# A nanobody against the helical surface of SirA

The surface that this nanobody covers is a mostly helical patch of the sporulation inhibitor of replication protein SirA, from Paenisporosarcina cavernae. Aromatic and aliphatic side chains mix there with glutamates, lysines and histidines.

Target sequence: MGLVREYIVIHVKEEYVPFIHGKENHIHELFTDTYSLKKEIPLEFMYVCKELYWEEFMNVVASQTQEDYVHFSINKPTIFMHHPIKGEANITIFDQFIHISCKGNAMLDLDIFSLLSKTSNTYFAFQKNSKSYGWLRPIKHFV

Starting binder sequence: DVQLVESGGGLVQPGGSLRLSCAASESISSFYLIAWYRQGPGEQRELVAVILRAGLELYADSVKGRFTISRDNAKNMVYLLMSNLRPEDTAVYYCNRSETEPWGQGTQVTVSS

Modelled complex:
Amino acid sequence: MGLVREYIVIHVKEEYVPFIHGKENHIHELFTDTYSLKKEIPLEFMYVCKELYWEEFMNVVASQTQEDYVHFSINKPTIFMHHPIKGEANITIFDQFIHISCKGNAMLDLDIFSLLSKTSNTYFAFQKNSKSYGWLRPIKHFV
Amino acid sequence: DVQLVESGGGLVQPGGSLRLSCAASESISSFYLIAWYRQGPGEQRELVAVILRAGLELYADSVKGRFTISRDNAKNMVYLLMSNLRPEDTAVYYCNRSETEPWGQGTQVTVSS
């Protein structure tokens, strides 16, 4: 079993996006400091971010299941994603953030980011136990 | 439940400075963020500056380098130090924890020559 890559994705309110632009490293430091001490996301994110709605994601998943060799299994609040070549992922939708765990090829991670980006341009991701973070659209190389 | 009272506004010439104050009825040390907003004539209320509980300061592009948000937990006060003021900074300024909380009366800032 290969290494698991984990992400926390937040849905930043549009009015905060320009405020965070140029300050992404500071937001990442806040996340990292809080997570290293408490294994929780910073509670400040509850105020900067939009609430997430399960139904929005179900509409996107439904649009994918007709044409792709990707298999989805649903157990609210989790979407299980299986690709026969790329690997497996769990996507759990909490009220304030999305937790993603991925096994296998990193191209699966990009597929998931693309899927989320169909619903909004203001998703921001942190990779756990990594220096990688960034906006999902436009997707930039994680630093 | 929490009351935030804005003060410190006034009339100032372009290039001038003002310090706005936000007095809280409860301890601000537990607030995860406090923000300043402003509303100009005929405009929607807009976010200007934010201070997070951890101390991170965030600013709108239009005020970066000119405005400084700060907090004094011991005095239950939040401040907005405004410098190099411009006519477009004319607005009623409000402090709040989020847009879904009740708004105070605000404090008028007028920048005019």

Every structure and outcome here is a computed prediction, and none comes from an experiment. Numbering runs sequentially along each chain, without an antibody scheme. Substitutions are always in the binder, whose binding loops are CDR1, CDR2 and CDR3. Each candidate is built on the best design so far and compared with it, beginning with the starting design, which has no reliable placement on SirA.

## CDR2 and its neighbouring loops

Problem: What does Leu52Phe/Ala54Tyr do in CDR2?

Solution: Computed binding goes down. Both positions gain bulky rings, but neither design is placed reliably enough for contacts to explain the loss.

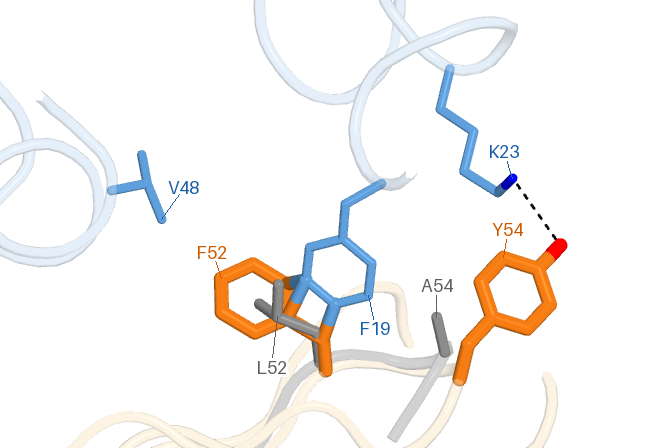
Leu52Phe/Ala54Tyr near target Phe19, Lys23 and Val48, with the old binder overlaid on the new pose (old side chains gray, new orange, target blue). Dashes in these pictures mark polar contacts in a single prediction; the text follows the consensus of the predictions, so the two can differ.

Problem: How does Arg53Tyr/Glu99Lys, spanning CDR2 and CDR3, fare?

Solution: It is predicted to bind worse. One substitution removes a positive charge and the other reverses a negative one. With the docking uncertain, either could be responsible.

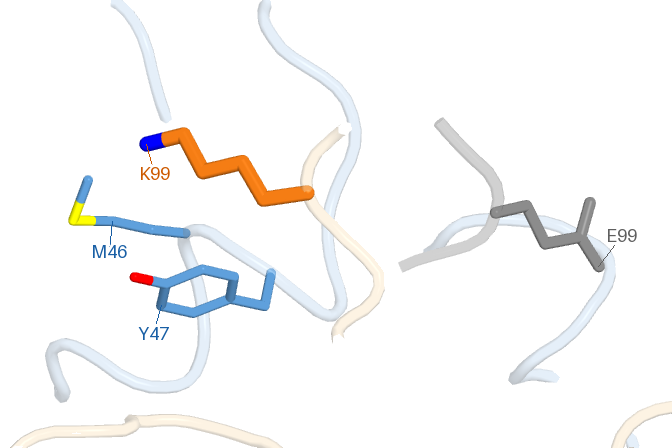
Glu99Lys near target Met46 and Tyr47, with the old binder overlaid.

Problem: What follows from Leu52Ile/Leu56Tyr in CDR2?

Solution: The pair is predicted to be deleterious. It moves a branch closer to the backbone and adds a phenol ring, but no dependable contacts show which matters.

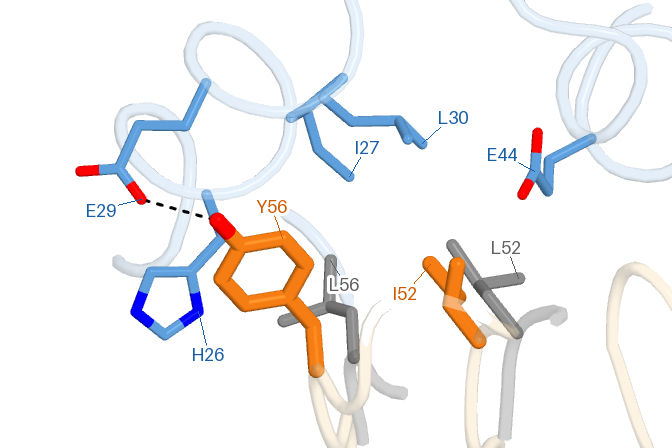
Leu52Ile/Leu56Tyr near target His26, Ile27, Leu30 and Glu44.

Problem: How does Leu33Ile/Glu57Ser, in CDR1 and CDR2, compare?

Solution: It is predicted to be neutral and is not kept. Position 33 stays hydrophobic, position 57 loses its charge, and the placement remains unresolved.

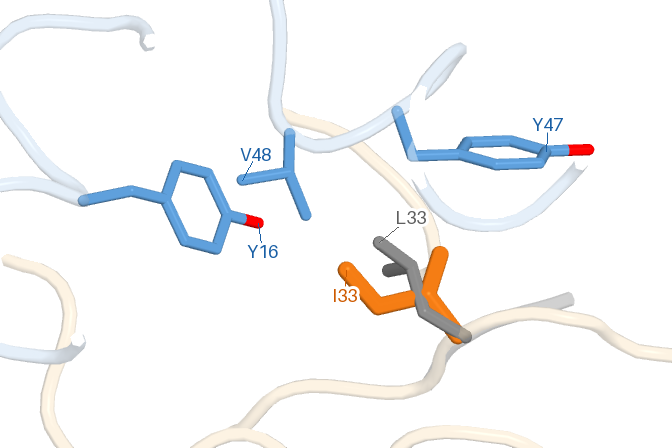
Leu33Ile near target Tyr16, Tyr47 and Val48.

Problem: What happens when Leu52His/Ala54Lys makes CDR2 more polar?

Solution: The candidate comes out behind in the prediction. Polar and hydrophobic aromatic pairs have now both lost here, without a trustworthy structure to say why.

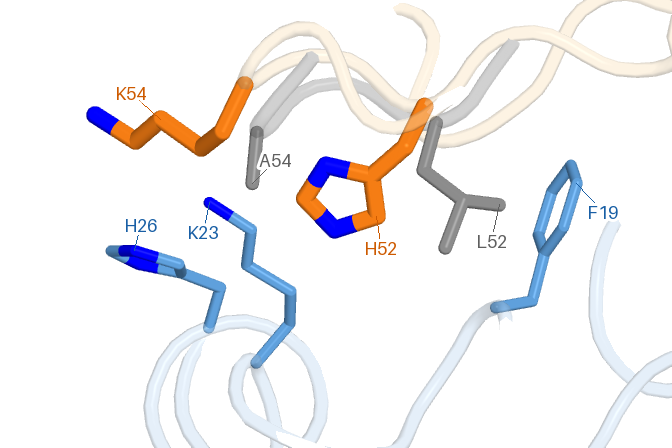
Leu52His/Ala54Lys near target Phe19, Lys23 and His26, with the old binder overlaid.

## CDR1 and the flanks of CDR2

Problem: What is the effect of Tyr32Arg/Val50Glu, in CDR1 and CDR2?

Solution: Computed binding falls. Charges are costly to bury, which might matter, although the uncertain pose cannot show whether these are buried.

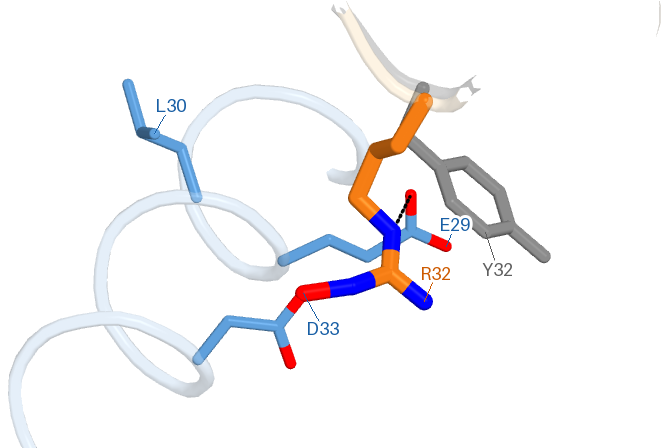
Tyr32Arg near target Glu29, Leu30 and Asp33, with the old binder overlaid.

Problem: Where does Leu33Ser/Glu57Pro leave the design?

Solution: It is predicted to bind worse. Serine removes hydrophobic surface from CDR1 and proline restricts the CDR2 backbone, but no reliable interface ties the loss to either.

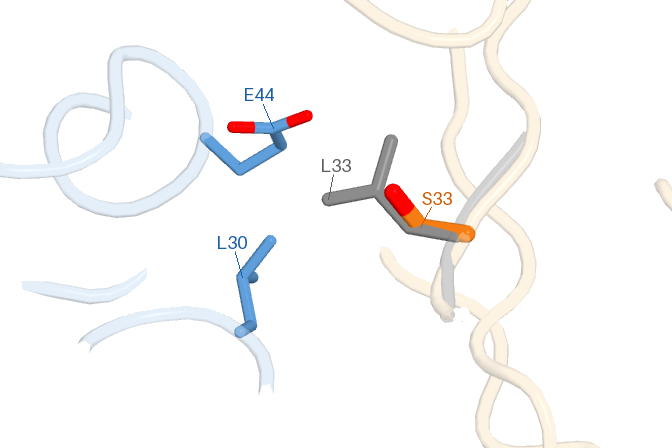
Leu33Ser near target Leu30 and Glu44, with the old binder overlaid.

Problem: What does Leu58Asp do on its own in CDR2?

Solution: It is predicted to be deleterious. Contacts remain unknown, but this isolated substitution suggests that position 58 prefers a hydrophobic side chain to a short acid.

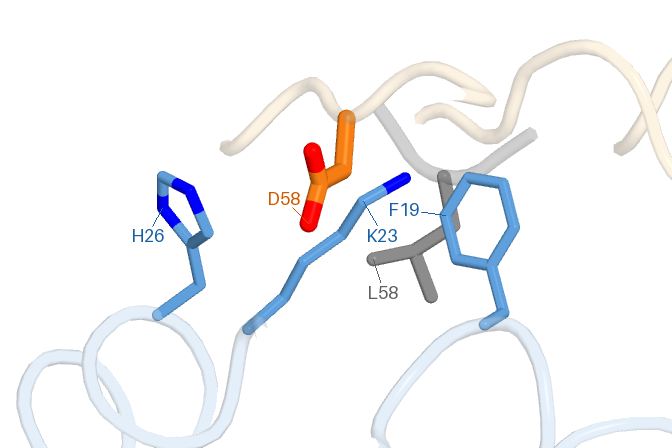
Leu58Asp near target Phe19, Lys23 and His26.

Problem: How does Leu33Met/Glu99Leu fare?

Solution: Computed binding drops. CDR1 gains a more flexible side chain and CDR3 loses a carboxylate. The unsettled docking offers no explanation.

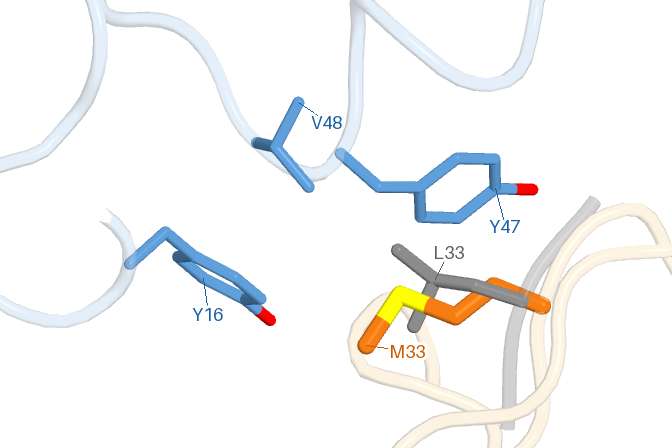
Leu33Met near target Tyr16, Tyr47 and Val48.

Problem: What comes of Tyr32Asp/Leu56Tyr, which takes a ring from CDR1 and adds one to CDR2?

Solution: It falls behind in the prediction, with no firm placement. Both candidates containing Leu56Tyr have lost, but neither isolates it.

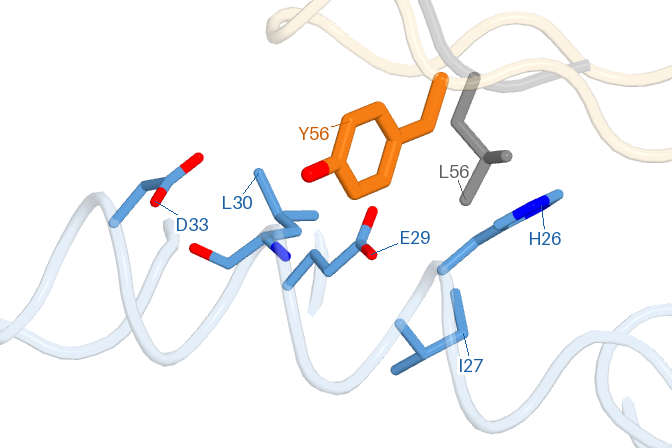
Leu56Tyr near target His26, Ile27 and Leu30.

Problem: What does the conservative CDR1 substitution Tyr32Phe do?

Solution: The candidate is predicted to bind worse. Only the hydroxyl is removed, so that group appears useful, though no partner for it can be identified.

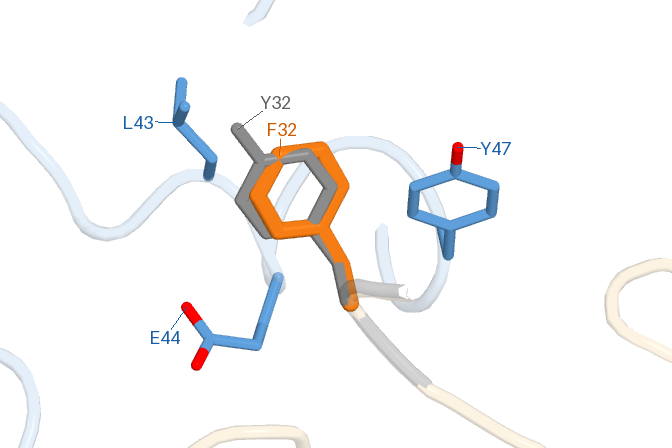
Tyr32Phe near target Leu43, Glu44 and Tyr47.

Problem: How does Tyr32Leu compare?

Solution: Computed binding goes down, again without interpretable contacts. Hydrophobicity alone seems not to replace tyrosine, and the starting design remains the best design so far.

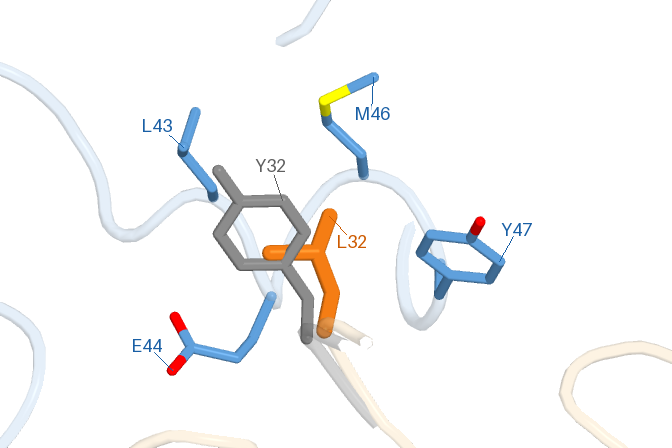
Tyr32Leu near target Leu43, Glu44, Met46 and Tyr47.

## The loops around target Tyr16, Leu30 and Tyr47

Problem: What does Ala54Asn/Ser98Asn do in CDR2 and CDR3?

Solution: It comes out ahead in the prediction, and both substitutions are carried forward. The binder now has a credible placement. Its Asn54 rests against target Leu30, while its Asn98 hydrogen-bonds to target Tyr16 and lies against target Tyr47. Asparagine offers modest bulk and an amide that can donate or accept hydrogen bonds, which may suit this partly polar surface. Neither substitution can be credited alone.

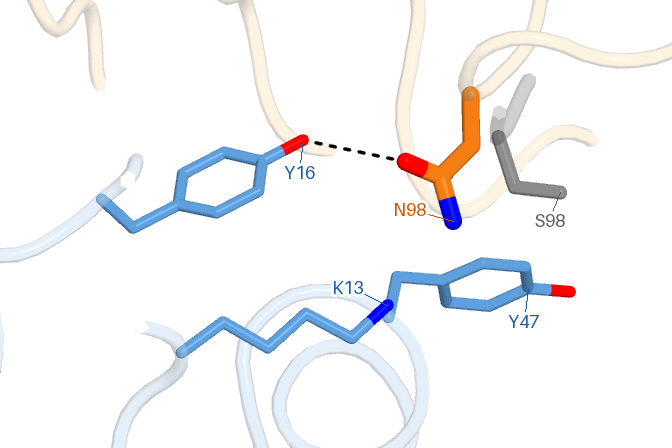
Ser98Asn near target Lys13, Tyr16 and Tyr47.

Problem: What does Tyr32Leu do in this new background?

Solution: Computed binding goes down sharply. In the best design so far, binder Tyr32 nestles against target Leu43, Glu44 and Tyr47. With leucine, the binder can no longer be placed reliably. A broad ring probably covers this stretch of helix better, although the earlier phenylalanine result suggests that the hydroxyl matters too. Tyrosine stays.

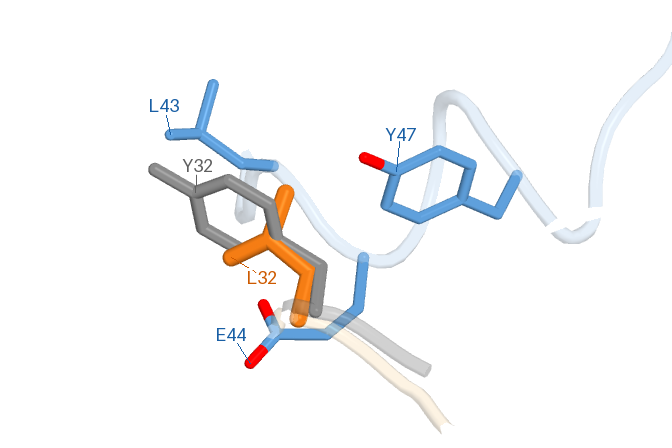
Tyr32Leu near target Leu43, Glu44 and Tyr47.

Problem: What is the effect of Arg97Tyr in CDR3?

Solution: It is predicted to be beneficial and is kept. Neither side chain touches the target consistently, so the effect appears indirect. Binder Glu99 gains a salt bridge to target Lys13 and a hydrogen bond to target Tyr16, while binder Asn98 loses its hydrogen bond to that tyrosine. Replacing the arginine may reshape the loop or free the glutamate to face SirA.

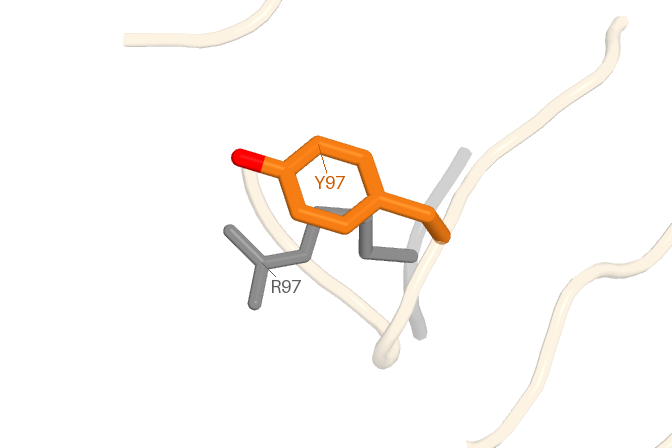
Arg97Tyr, with no target residue close enough to be drawn.

Problem: What happens when Leu33Val/Ile34Val shortens neighbouring CDR1 side chains?

Solution: Computed binding goes up greatly, and both are carried forward. Binder Leu33 lies against target Tyr16, whereas Val33 meets target Glu44 and Tyr47. Position 34 has no lasting target contact before or after. Elsewhere, binder Val50 now reaches target Tyr16 and binder Glu99 settles against target Tyr47, while binder Leu56 loses touch with target Ile27.

The smaller side chains may let the binder seat differently. A compact, beta-branched residue at 33 would fit the neutral isoleucine candidate and the losses with serine and methionine, but all these candidates carry a second substitution.

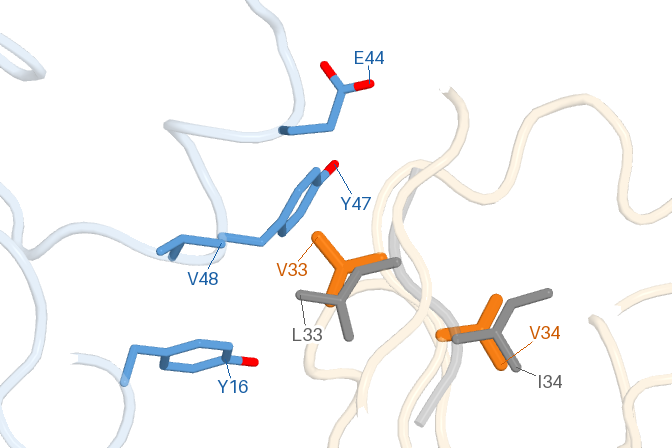
Leu33Val/Ile34Val near target Tyr16, Glu44, Tyr47 and Val48.

## The patches at target Glu44 and Phe19

Problem: How does Tyr32Arg/Leu52Trp, in CDR1 and CDR2, fare?

Solution: It is predicted to bind far worse and is dropped. Beforehand, binder Tyr32 covers target Leu43, Glu44 and Tyr47, and binder Leu52 also touches that glutamate. Afterwards, no dependable pose remains. Arginine might seem a natural partner for glutamate, but the existing contact is one of shape. Losing the tyrosine, crowding by tryptophan, or both could disrupt it.

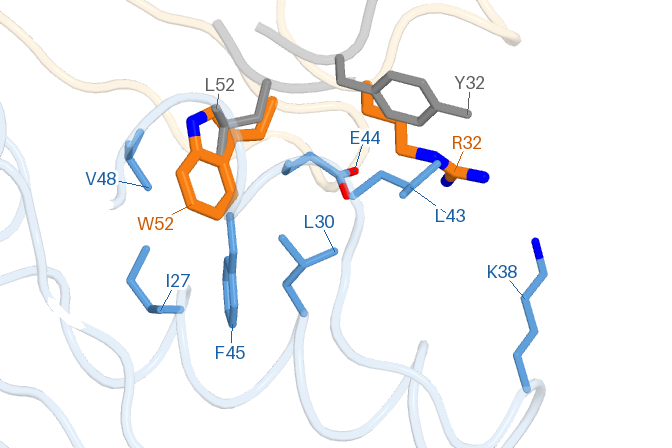
Tyr32Arg/Leu52Trp near target Ile27, Leu30, Leu43 and Glu44.

Problem: What does Leu58Ile/Tyr59Thr do at the end of CDR2?

Solution: It comes out far behind in the prediction and is not kept. Binder Leu58 lies against target Phe19 and Lys23, while binder Tyr59 only grazes that phenylalanine. After the substitutions, the placement becomes uncertain. Together with Leu58Asp, this suggests that leucine's shape matters, though losing Tyr59 could also disturb the nanobody's own structure.

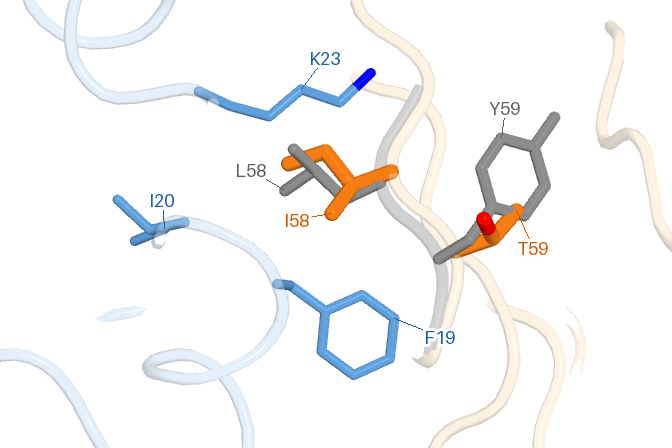
Leu58Ile/Tyr59Thr near target Phe19, Ile20 and Lys23.

## The whole interface

The best design overall carries Leu33Val/Ile34Val/Ala54Asn/Arg97Tyr/Ser98Asn. It is predicted to bind far better than the start, with moderate confidence in the modelled interface.

Final binder sequence: DVQLVESGGGLVQPGGSLRLSCAASESISSFYVVAWYRQGPGEQRELVAVILRNGLELYADSVKGRFTISRDNAKNMVYLLMSNLRPEDTAVYYCNYNETEPWGQGTQVTVSS

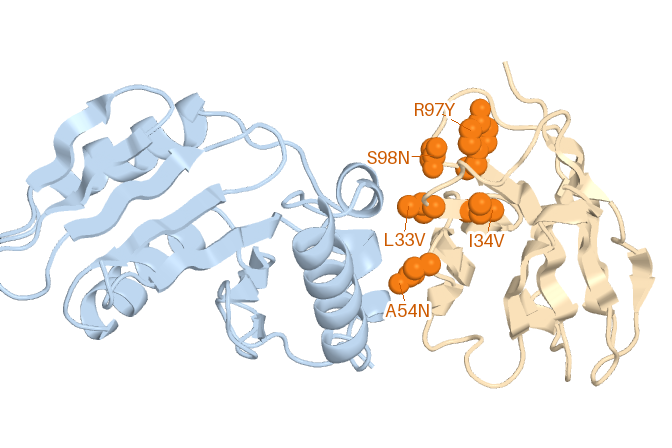
The final complex, with the target pale blue, the binder pale orange and side chains that differ from the start as orange spheres.

The predictions favor a binder that covers SirA's aromatic residues. Around target Glu44 and Tyr47, they favor tyrosine at binder position 32, compact valine at 33 and leucine at 52. Target Tyr16 and Phe19 take aliphatic partners: binder Val50 and Leu58, with framework Leu47 and Ala60. Binder Leu56 and Asn54 extend the contact to target His26 and Leu30.

In CDR3, the favored arrangement sets Asn98 against target Tyr47 and pairs Glu99 with target Lys13 and Tyr16, despite the like charge of target Glu15 nearby. Binder Tyr97 appears to support this indirectly.

The predictions argue against replacing binder Tyr32 or putting an acid at 58. More tentatively, because the evidence comes from paired substitutions, they also disfavor rings at 52, isoleucine at 58 and loss of the carboxylate at 99.